User: The target is a DUF2283 domain-containing protein from the Microgenomates group, and the binder is a nanobody. Both chains are numbered straight through from their first residue.
Target sequence: MARVKYRYDQEDDVLMVFLGKGKIDDAQQSGNIISHLSAKGELLLLEILNASKFLKETSEVFPKEVKQQALAS
Starting nanobody, the first reference: EVQLVESGGGLVQAGGSLRLSCAASGSITDENLLRWYRQAPGKQRELVASIASERSIIYVDSVKGRFTISRDNAENTLYLQMNSLKPEDTAVYYCWDLDLGGDYDEYWGQGTQVTVSS

Predicted structure:
Amino acid sequence: MARVKYRYDQEDDVLMVFLGKGKIDDAQQSGNIISHLSAKGELLLLEILNASKFLKETSEVFPKEVKQQALAS
Amino acid sequence: EVQLVESGGGLVQAGGSLRLSCAASGSITDENLLRWYRQAPGKQRELVASIASERSIIYVDSVKGRFTISRDNAENTLYLQMNSLKPEDTAVYYCWDLDLGGDYDEYWGQGTQVTVSS
């Protein structure tokens, strides 16, 4: 499984999903989700705003460990 | 380790302008995601503007057309030009840096106060 790193910012209620390293060339926002892309179109960083509400509404989709990390930090 | 130092805050009348600067102690490259956040008393901190490259600039709706985020790679400095200031812009403004070239290290400045009087 590819190594995916998660970071939940409790103060701002943002879940960051780190998918790759490098230079960000483009950013796209759709609702509460911001996607940061390389020049080749690779997704480097995904940010989920208002993450506590998002995770509650989609709790059956995410593993228990991810939900616990996002809410505990 | 990168240290971020904000400057340029102060007291200004509504309709006025301020330019905020954020000086980084280390090199800032295209692998850094840079942002300005603000926090008004009693409110949650909010994103104001974000920049990685010229094609990756984001503003919160309340500041579009009035604020301009920019960066100077030669001076390792992030800027926020704030025009047509309103009392609701009153807040502590923070500089933020995320390094996607390294270990995803995240750095915050200590903040600079902006106060807009009517």
Everything we say about structure or binding is a structure model's prediction, and no experiment has checked it. Assuming the L33->R/L98->I/G101->R candidate were built, would it beat the reference at binding the target?

Model: Probably not; it is predicted to fall far short, so the reference stays. In the reference, L33 in CDR1 rests against the target's I24 and H36, L98 in CDR3 lies on the target's F18, and G101 only grazes K21. With the substitutions, the model finds no placement it trusts, so there are no new contacts to read. A charged arginine probably suits the greasy spot beside I24 poorly, though the three changes can't be separated.

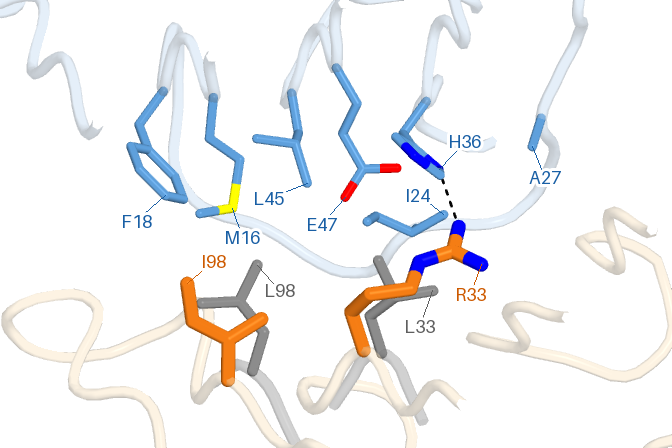
Close-up of L33->R and L98->I, with the old side chains in gray, the new ones in orange and target residues in blue, including F18, I24 and H36. Only one of the repeated predictions is pictured each time, with dashes for its possible hydrogen bonds; the text follows the consensus of the predictions, so the two can differ.

User: What consequence does L33->P/S56->V have for the binding of the nanobody to the target?

Model: Predicted binding becomes much weaker, and the reference is kept. L33 loses its leucine again, while S56, in CDR2, starts out resting on the target's D26. The model can't place the new pair reliably. Proline restricts the backbone, which may disturb CDR1, but the valine could share the blame.

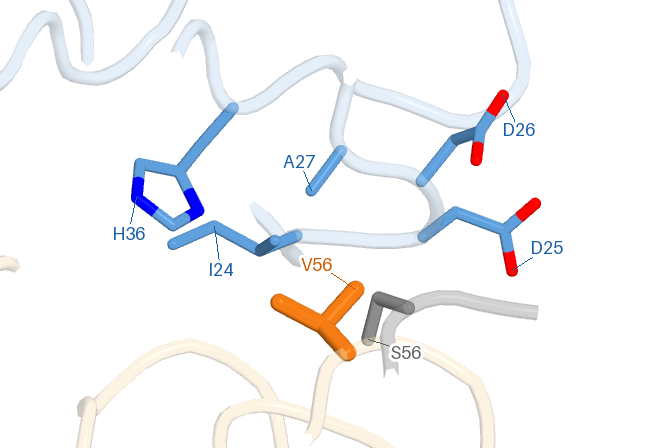
Close-up of S56->V, with target residues I24, D25, D26, A27 and H36.

User: Say we engineered L98->M/L100->Q/G101->W into CDR3. Gain, loss, or no real change in binding?

Model: A large predicted loss; the reference doesn't change. L100 pairs backbone to backbone with the target's G22 and lays its side chain on I24. L98 covers F18, and G101 has only slight contact with K21. None of this can be traced in the candidate, whose pose is unreliable. Glutamine's polar end is probably a poor match for I24, but methionine and the bulky tryptophan arrived with it.

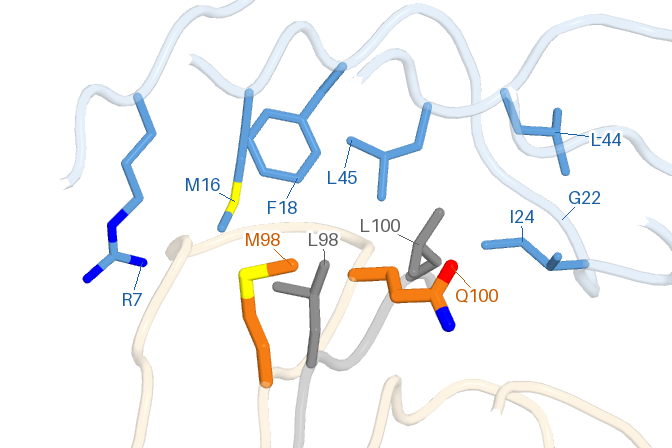
Close-up of L98->M and L100->Q, with target residues including F18, G22, I24 and L44.

User: If we make L98->F/L100->Q, do we lose affinity?

Model: Yes, predicted affinity falls, and the reference holds its place. Both leucines had nonpolar neighbors on the target: F18 for L98 and I24 for L100. The model again gives no dependable pose. The polar glutamine is a plausible cause here too, while phenylalanine at 98 stays nonpolar but is larger. This pair can't say which matters more.

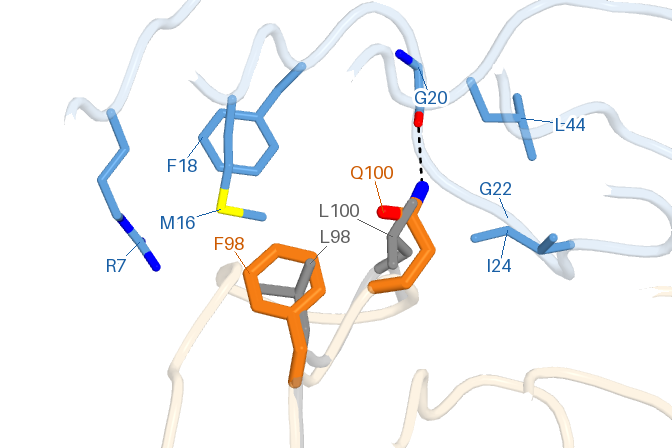
Close-up of L98->F and L100->Q, with target residues including F18, G22, I24 and L44.

User: Might the I58->F/L100->Q/G102->Y candidate be expected to bind the target more poorly?

Model: Yes, much poorer binding is expected, so the reference remains. I58, in CDR2, sits on the target's A27; L100 pairs with G22 and covers I24; and G102 uses its backbone to hydrogen-bond K21. The candidate has no pose worth interpreting. Tyrosine puts a large side chain where glycine had none, which may crowd the loop, but the other two changes are just as open to suspicion.

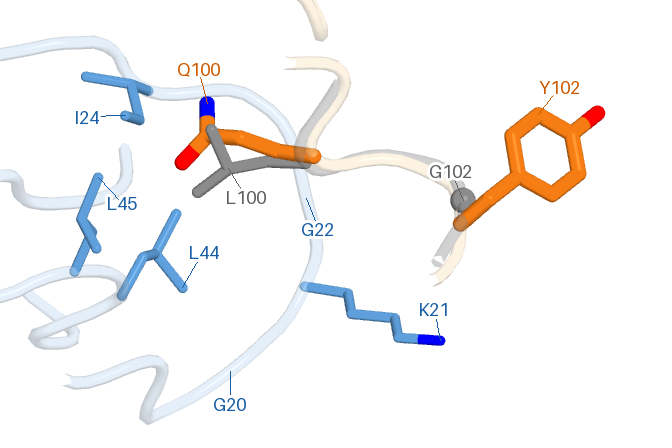
Close-up of L100->Q and G102->Y, with target residues including G20, K21, G22 and I24.

User: Following L98->Y/D103->Y, how does the nanobody compare with the reference in its binding to the target?

Model: It is predicted to bind far worse than the reference, which therefore stays. Both residues are in CDR3. L98 lies against the target's F18, and D103 hovers near K5, R7 and K21 without firm contact. The model doesn't settle on a believable arrangement for the two tyrosines. Removing D103's negative charge from such a basic neighborhood probably doesn't help, though the change at 98 may matter as much.

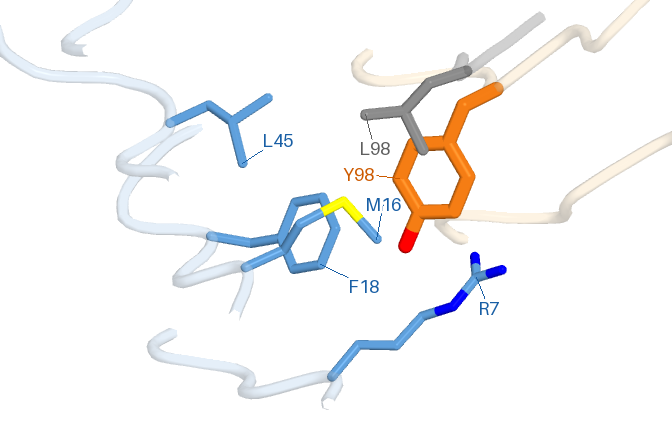
Close-up of L98->Y, with target residues R7, M16, F18 and L45.

User: Assuming the L98->M/Y104->R candidate were built, would it beat the reference?

Model: Probably not; the prediction puts it far behind, and the reference is unchanged. Y104, in CDR3, is a busy residue. Its ring lies against the target's K5, F18 and K21, its side chain hydrogen-bonds the backbone of G20, and its own backbone hydrogen-bonds R7. The candidate's pose can't be trusted. Arginine would bring a positive charge close to other positive charges, a likely source of repulsion, although L98->M was changed as well.

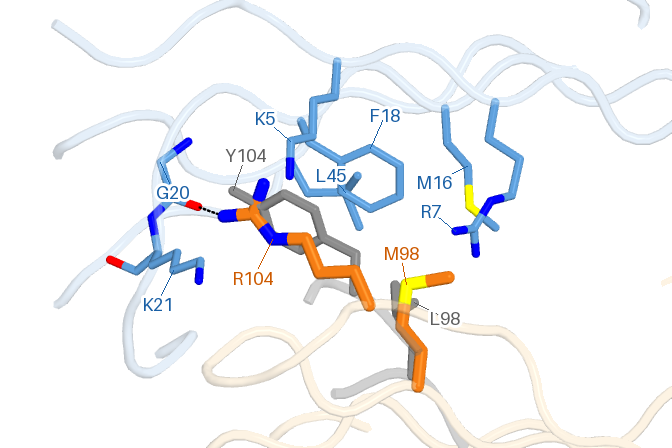
Close-up of L98->M and Y104->R, with target residues including K5, R7, F18, G20 and K21.

User: What consequence does E31->S/S53->Y/Y104->M have for binding?

Model: Predicted binding becomes weaker, so the reference stands. E31 in CDR1 touches the target's G22 and K23, S53 in CDR2 hydrogen-bonds the backbone of D25 through its side chain, and Y104 has the contacts just described. No trustworthy pose replaces them. Methionine is nonpolar but has neither an aromatic ring nor a hydroxyl, so it probably can't do all of tyrosine's work. The other two substitutions may contribute.

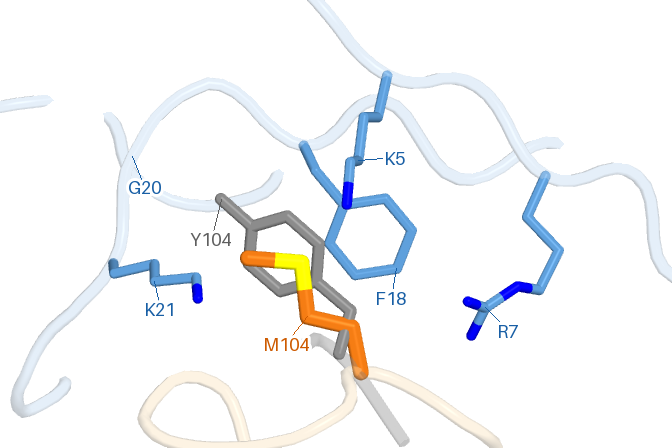
Close-up of Y104->M, with target residues K5, R7, F18, G20 and K21.

User: Say we engineered S56->I/Y104->W/E106->Q. Gain, loss, or no real change in binding?

Model: No real change is predicted, and the reference is kept. This time the pose is readable. W104 keeps essentially all of Y104's contacts, including the side-chain hydrogen bond to the G20 backbone, probably because it is also a large aromatic that can hydrogen-bond. I56 spreads over I24, D25 and D26. E106 had a salt bridge with the target's R7 but sat near the like-charged D9; Q106 only rests on R7. Elsewhere, R45 gains a salt bridge with D9 and Q39 a hydrogen bond to E11, while L33 loses H36 and S53 its bond to D25.

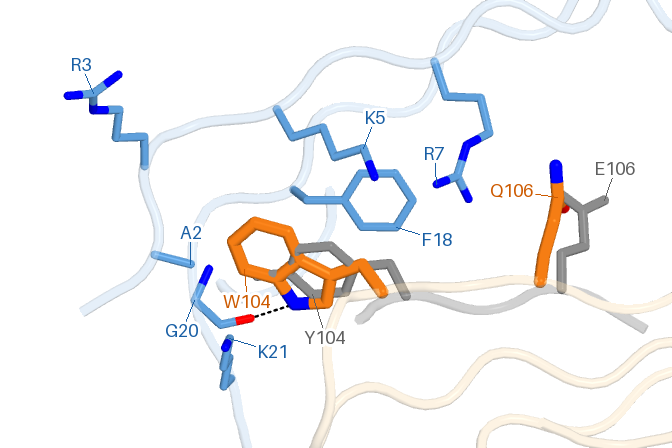
Close-up of Y104->W and E106->Q, with target residues including K5, R7, F18 and G20.

User: If we make E54->A/S56->G/I58->L in CDR2, do we lose affinity?

Model: No, we are predicted to gain it, and this candidate becomes the new reference. L58 still covers A27 and now also reaches the target's I34, a nonpolar match that may be part of the gain. G56 gives up S56's contact with D26 and merely skims that stretch. Residue 54 has no lasting contact either way. Nearby, R35 adds a hydrogen bond to H36, and R55 adds a salt bridge with D26 to the one it has with D25. The three changes came together, so none earns the credit alone.

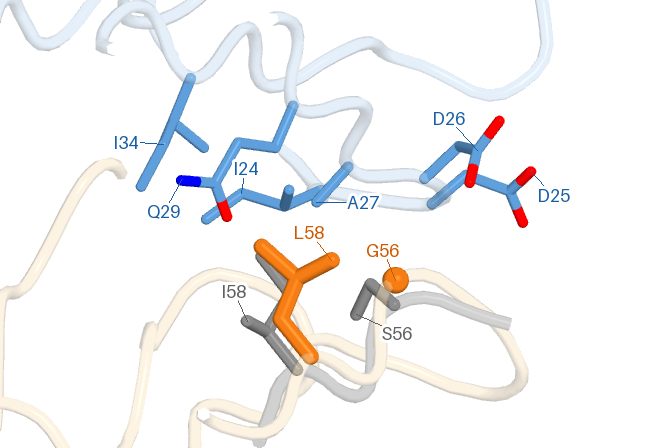
Close-up of S56->G and I58->L, with target residues including D25, D26, A27 and I34.

User: Might the A52->P/S53->K candidate, built on that new reference, be expected to bind more poorly?

Model: No; it is predicted to bind better, and it takes over as the reference. P52 rests on the target's I24, just as A52 did. S53's side chain had been hydrogen-bonding the I24 backbone; K53 instead pairs with I24 backbone to backbone. G56 gains a backbone hydrogen bond to D26, but R55 loses its packing against D25 and L58 its contact with A27. With gains and losses this mixed, the contacts don't clearly explain the improvement.

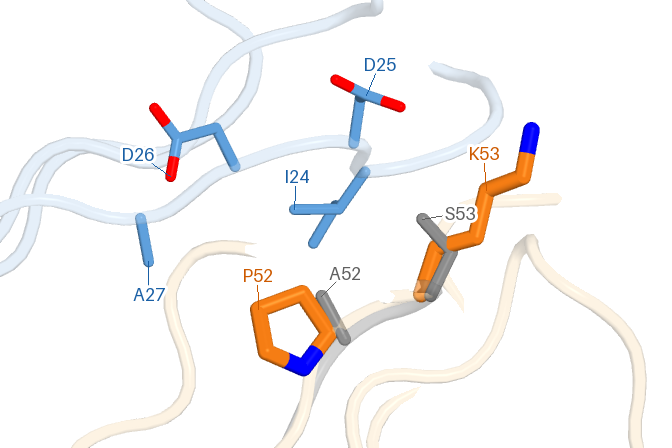
Close-up of A52->P and S53->K, with target residues I24, D25, D26 and A27.

User: Following G56->D/G101->A/Y104->A, how does the nanobody compare with the reference?

Model: It is predicted to bind far worse, so the reference stays. G56 had its backbone hydrogen bond to D26, G101 had no lasting contact, and Y104 still had its full set around K5, F18 and G20. The new pose is too uncertain to show what survives. An aspartate at 56 would put a negative charge near the target's D25 and D26, which probably repels, but losing tyrosine's side chain at 104 is an equally fair suspect.

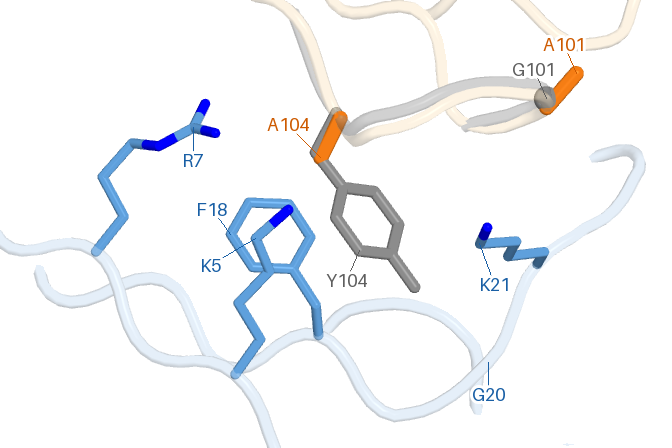
Close-up of G101->A and Y104->A, with target residues K5, R7, F18, G20 and K21.

User: Assuming the R35->N/P52->W/W96->E candidate were built, would it beat the reference?

Model: Probably not; it is predicted to fall far short, and the reference holds. R35, in CDR1, forms a salt bridge with the target's E47. P52 lies on I24, and W96 in CDR3 has only a glancing contact with M16. The model offers no reliable pose for the candidate. Asparagine is uncharged and can't replace the salt bridge to E47, a likely cost, but the changes at 52 and 96 are drastic too.

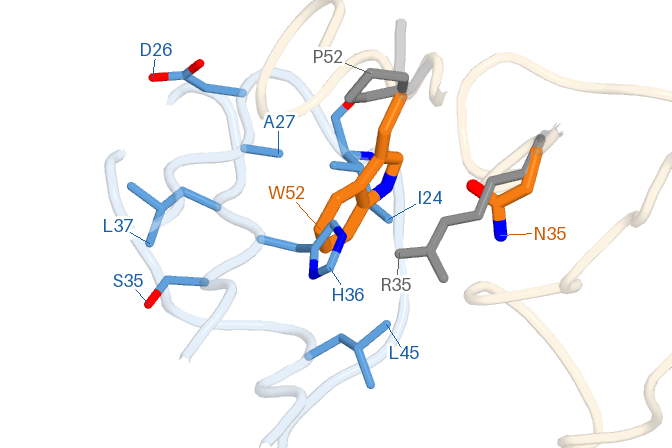
Close-up of R35->N and P52->W, laid onto the earlier design's pose, with target residues including I24, D26, A27 and H36.

User: What consequence does I28->F/K53->S have for binding?

Model: None of note; predicted binding is about unchanged, and the reference, with K53, is kept. Position 28, in CDR1, has no lasting contact with the target before or after. S53 keeps K53's backbone pairing with I24 and adds a side-chain hydrogen bond to the I24 backbone. Lysine's charge seems to have been doing little here, so serine is probably an adequate stand-in.

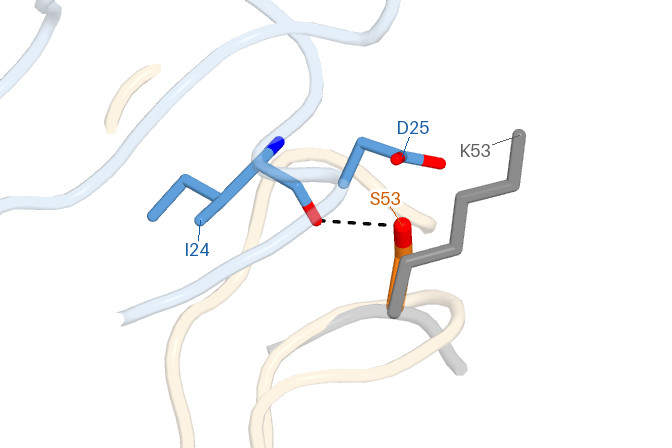
Close-up of K53->S, with target residues I24 and D25.

User: Say we engineered K53->S/L100->F/D105->P. Gain, loss, or no real change in binding?

Model: A gain is predicted, and this candidate becomes the reference. F100 keeps the backbone pairing with G22 and the contact with I24, and extends onto the target's L44 and L45. That larger nonpolar surface is a likely contributor. S53 again bonds the I24 backbone through its side chain as well as its backbone. P105, like D105, has no lasting contact. Around them, A54 pairs with D25 and P52 reaches D26, while L33 lets go of I24. The share due to each substitution remains unknown.

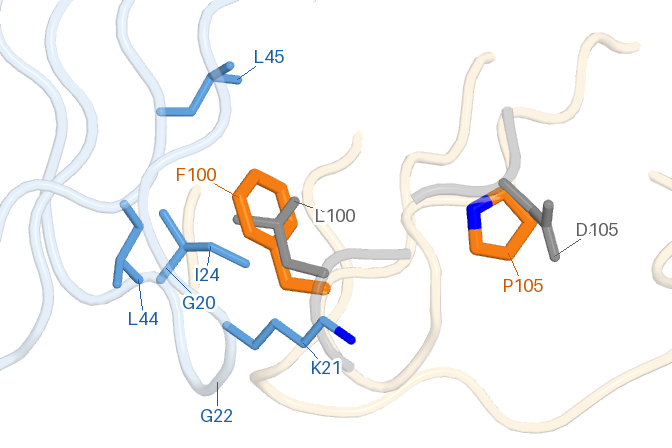
Close-up of L100->F and D105->P, with target residues including G22, I24, L44 and L45.

User: If we make R35->K/R55->S/G56->S, do we lose affinity?

Model: Yes, a large fall in affinity is predicted, so the reference stays. K35 keeps the salt bridge with E47 but loses R35's hydrogen bond to H36. R55 had a salt bridge and a backbone pairing with D25 and lay against D26; S55 hardly meets D25. S56 does gain hydrogen bonds, to D26 and to the A27 backbone, and R45 gains a salt bridge with D9, yet S53 loses its bonds to I24. Losing R55's positive charge beside two aspartates is probably costly, though not proven to be the cause.

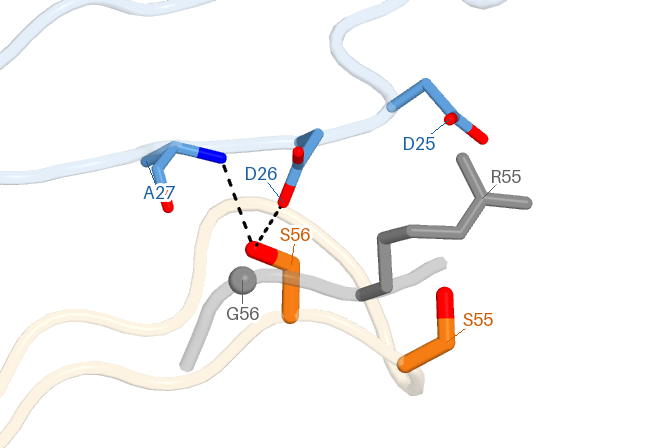
Close-up of R55->S and G56->S, with target residues D25, D26 and A27.

User: Might the P52->K/S53->G candidate be expected to bind the target more poorly?

Model: Yes, much poorer binding is expected, and the reference is retained. P52 touches the target's I24, D26 and A27, while S53 holds the I24 backbone with both its backbone and its side chain. The candidate has no pose firm enough to compare. Swapping proline's compact nonpolar ring for a long charged chain probably suits I24 and A27 badly, but the glycine at 53 can't be cleared.

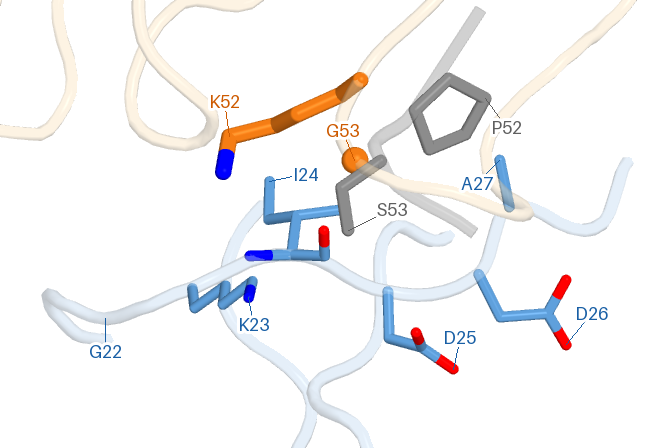
Close-up of P52->K and S53->G, with target residues including I24, D25, D26 and A27.

User: Which design is best overall, then, and what does this target want from a binder?

Model: The best is the reference set by K53->S/L100->F/D105->P, predicted to bind far better than the starting nanobody. It differs from the start by A52->P, E54->A, S56->G, I58->L, L100->F and D105->P; position 53 is back to serine.
Final design: EVQLVESGGGLVQAGGSLRLSCAASGSITDENLLRWYRQAPGKQRELVASIPSARGILYVDSVKGRFTISRDNAENTLYLQMNSLKPEDTAVYYCWDLDFGGDYPEYWGQGTQVTVSS

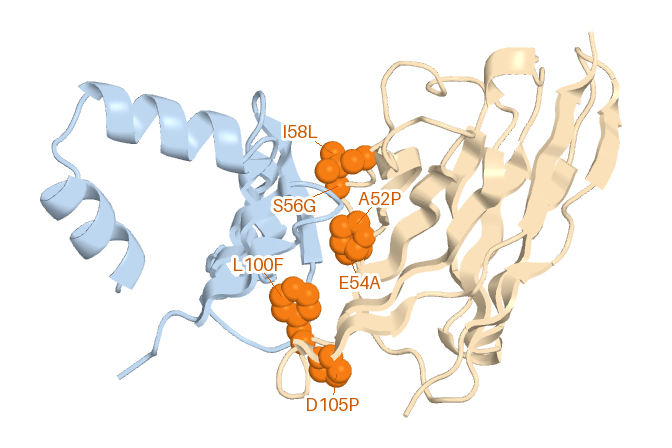
The whole final complex, with the target in pale blue, the nanobody in pale orange and the side chains that differ from the start as orange spheres.

The predictions favor a nonpolar residue at 100, where phenylalanine covers the target's I24, L44 and L45; every candidate with glutamine there did worse. At 104 they favor a large aromatic that can hydrogen-bond: tyrosine, or tryptophan at no clear cost, while arginine, methionine and alanine appeared only in losing combinations. Leucine is the safe choice at 98, against F18, though its replacements were never tested alone.

In CDR2, the predictions favor proline at 52, serine or lysine at 53, a small residue such as glycine at 56, and leucine at 58. Small isn't sufficient at 56, since serine there featured in a losing set, and isoleucine was tolerated in another mix. Arginine at 55 faces the acidic D25 and D26, and arginine at 35 faces E47; both are worth keeping. So is R45, which forms salt bridges with E11 and D12 but was never varied.

What to avoid, with the doubt that combined edits leave: charge or proline at 33, added negative charge near D25 and D26, extra positive charge near K5 and K21, and side chains in place of the glycines at 101 and 102. Negative charge does suit the basic patch: D103 pairs with K5 and E106 with R7, although glutamine at 106 was tolerated in one combination.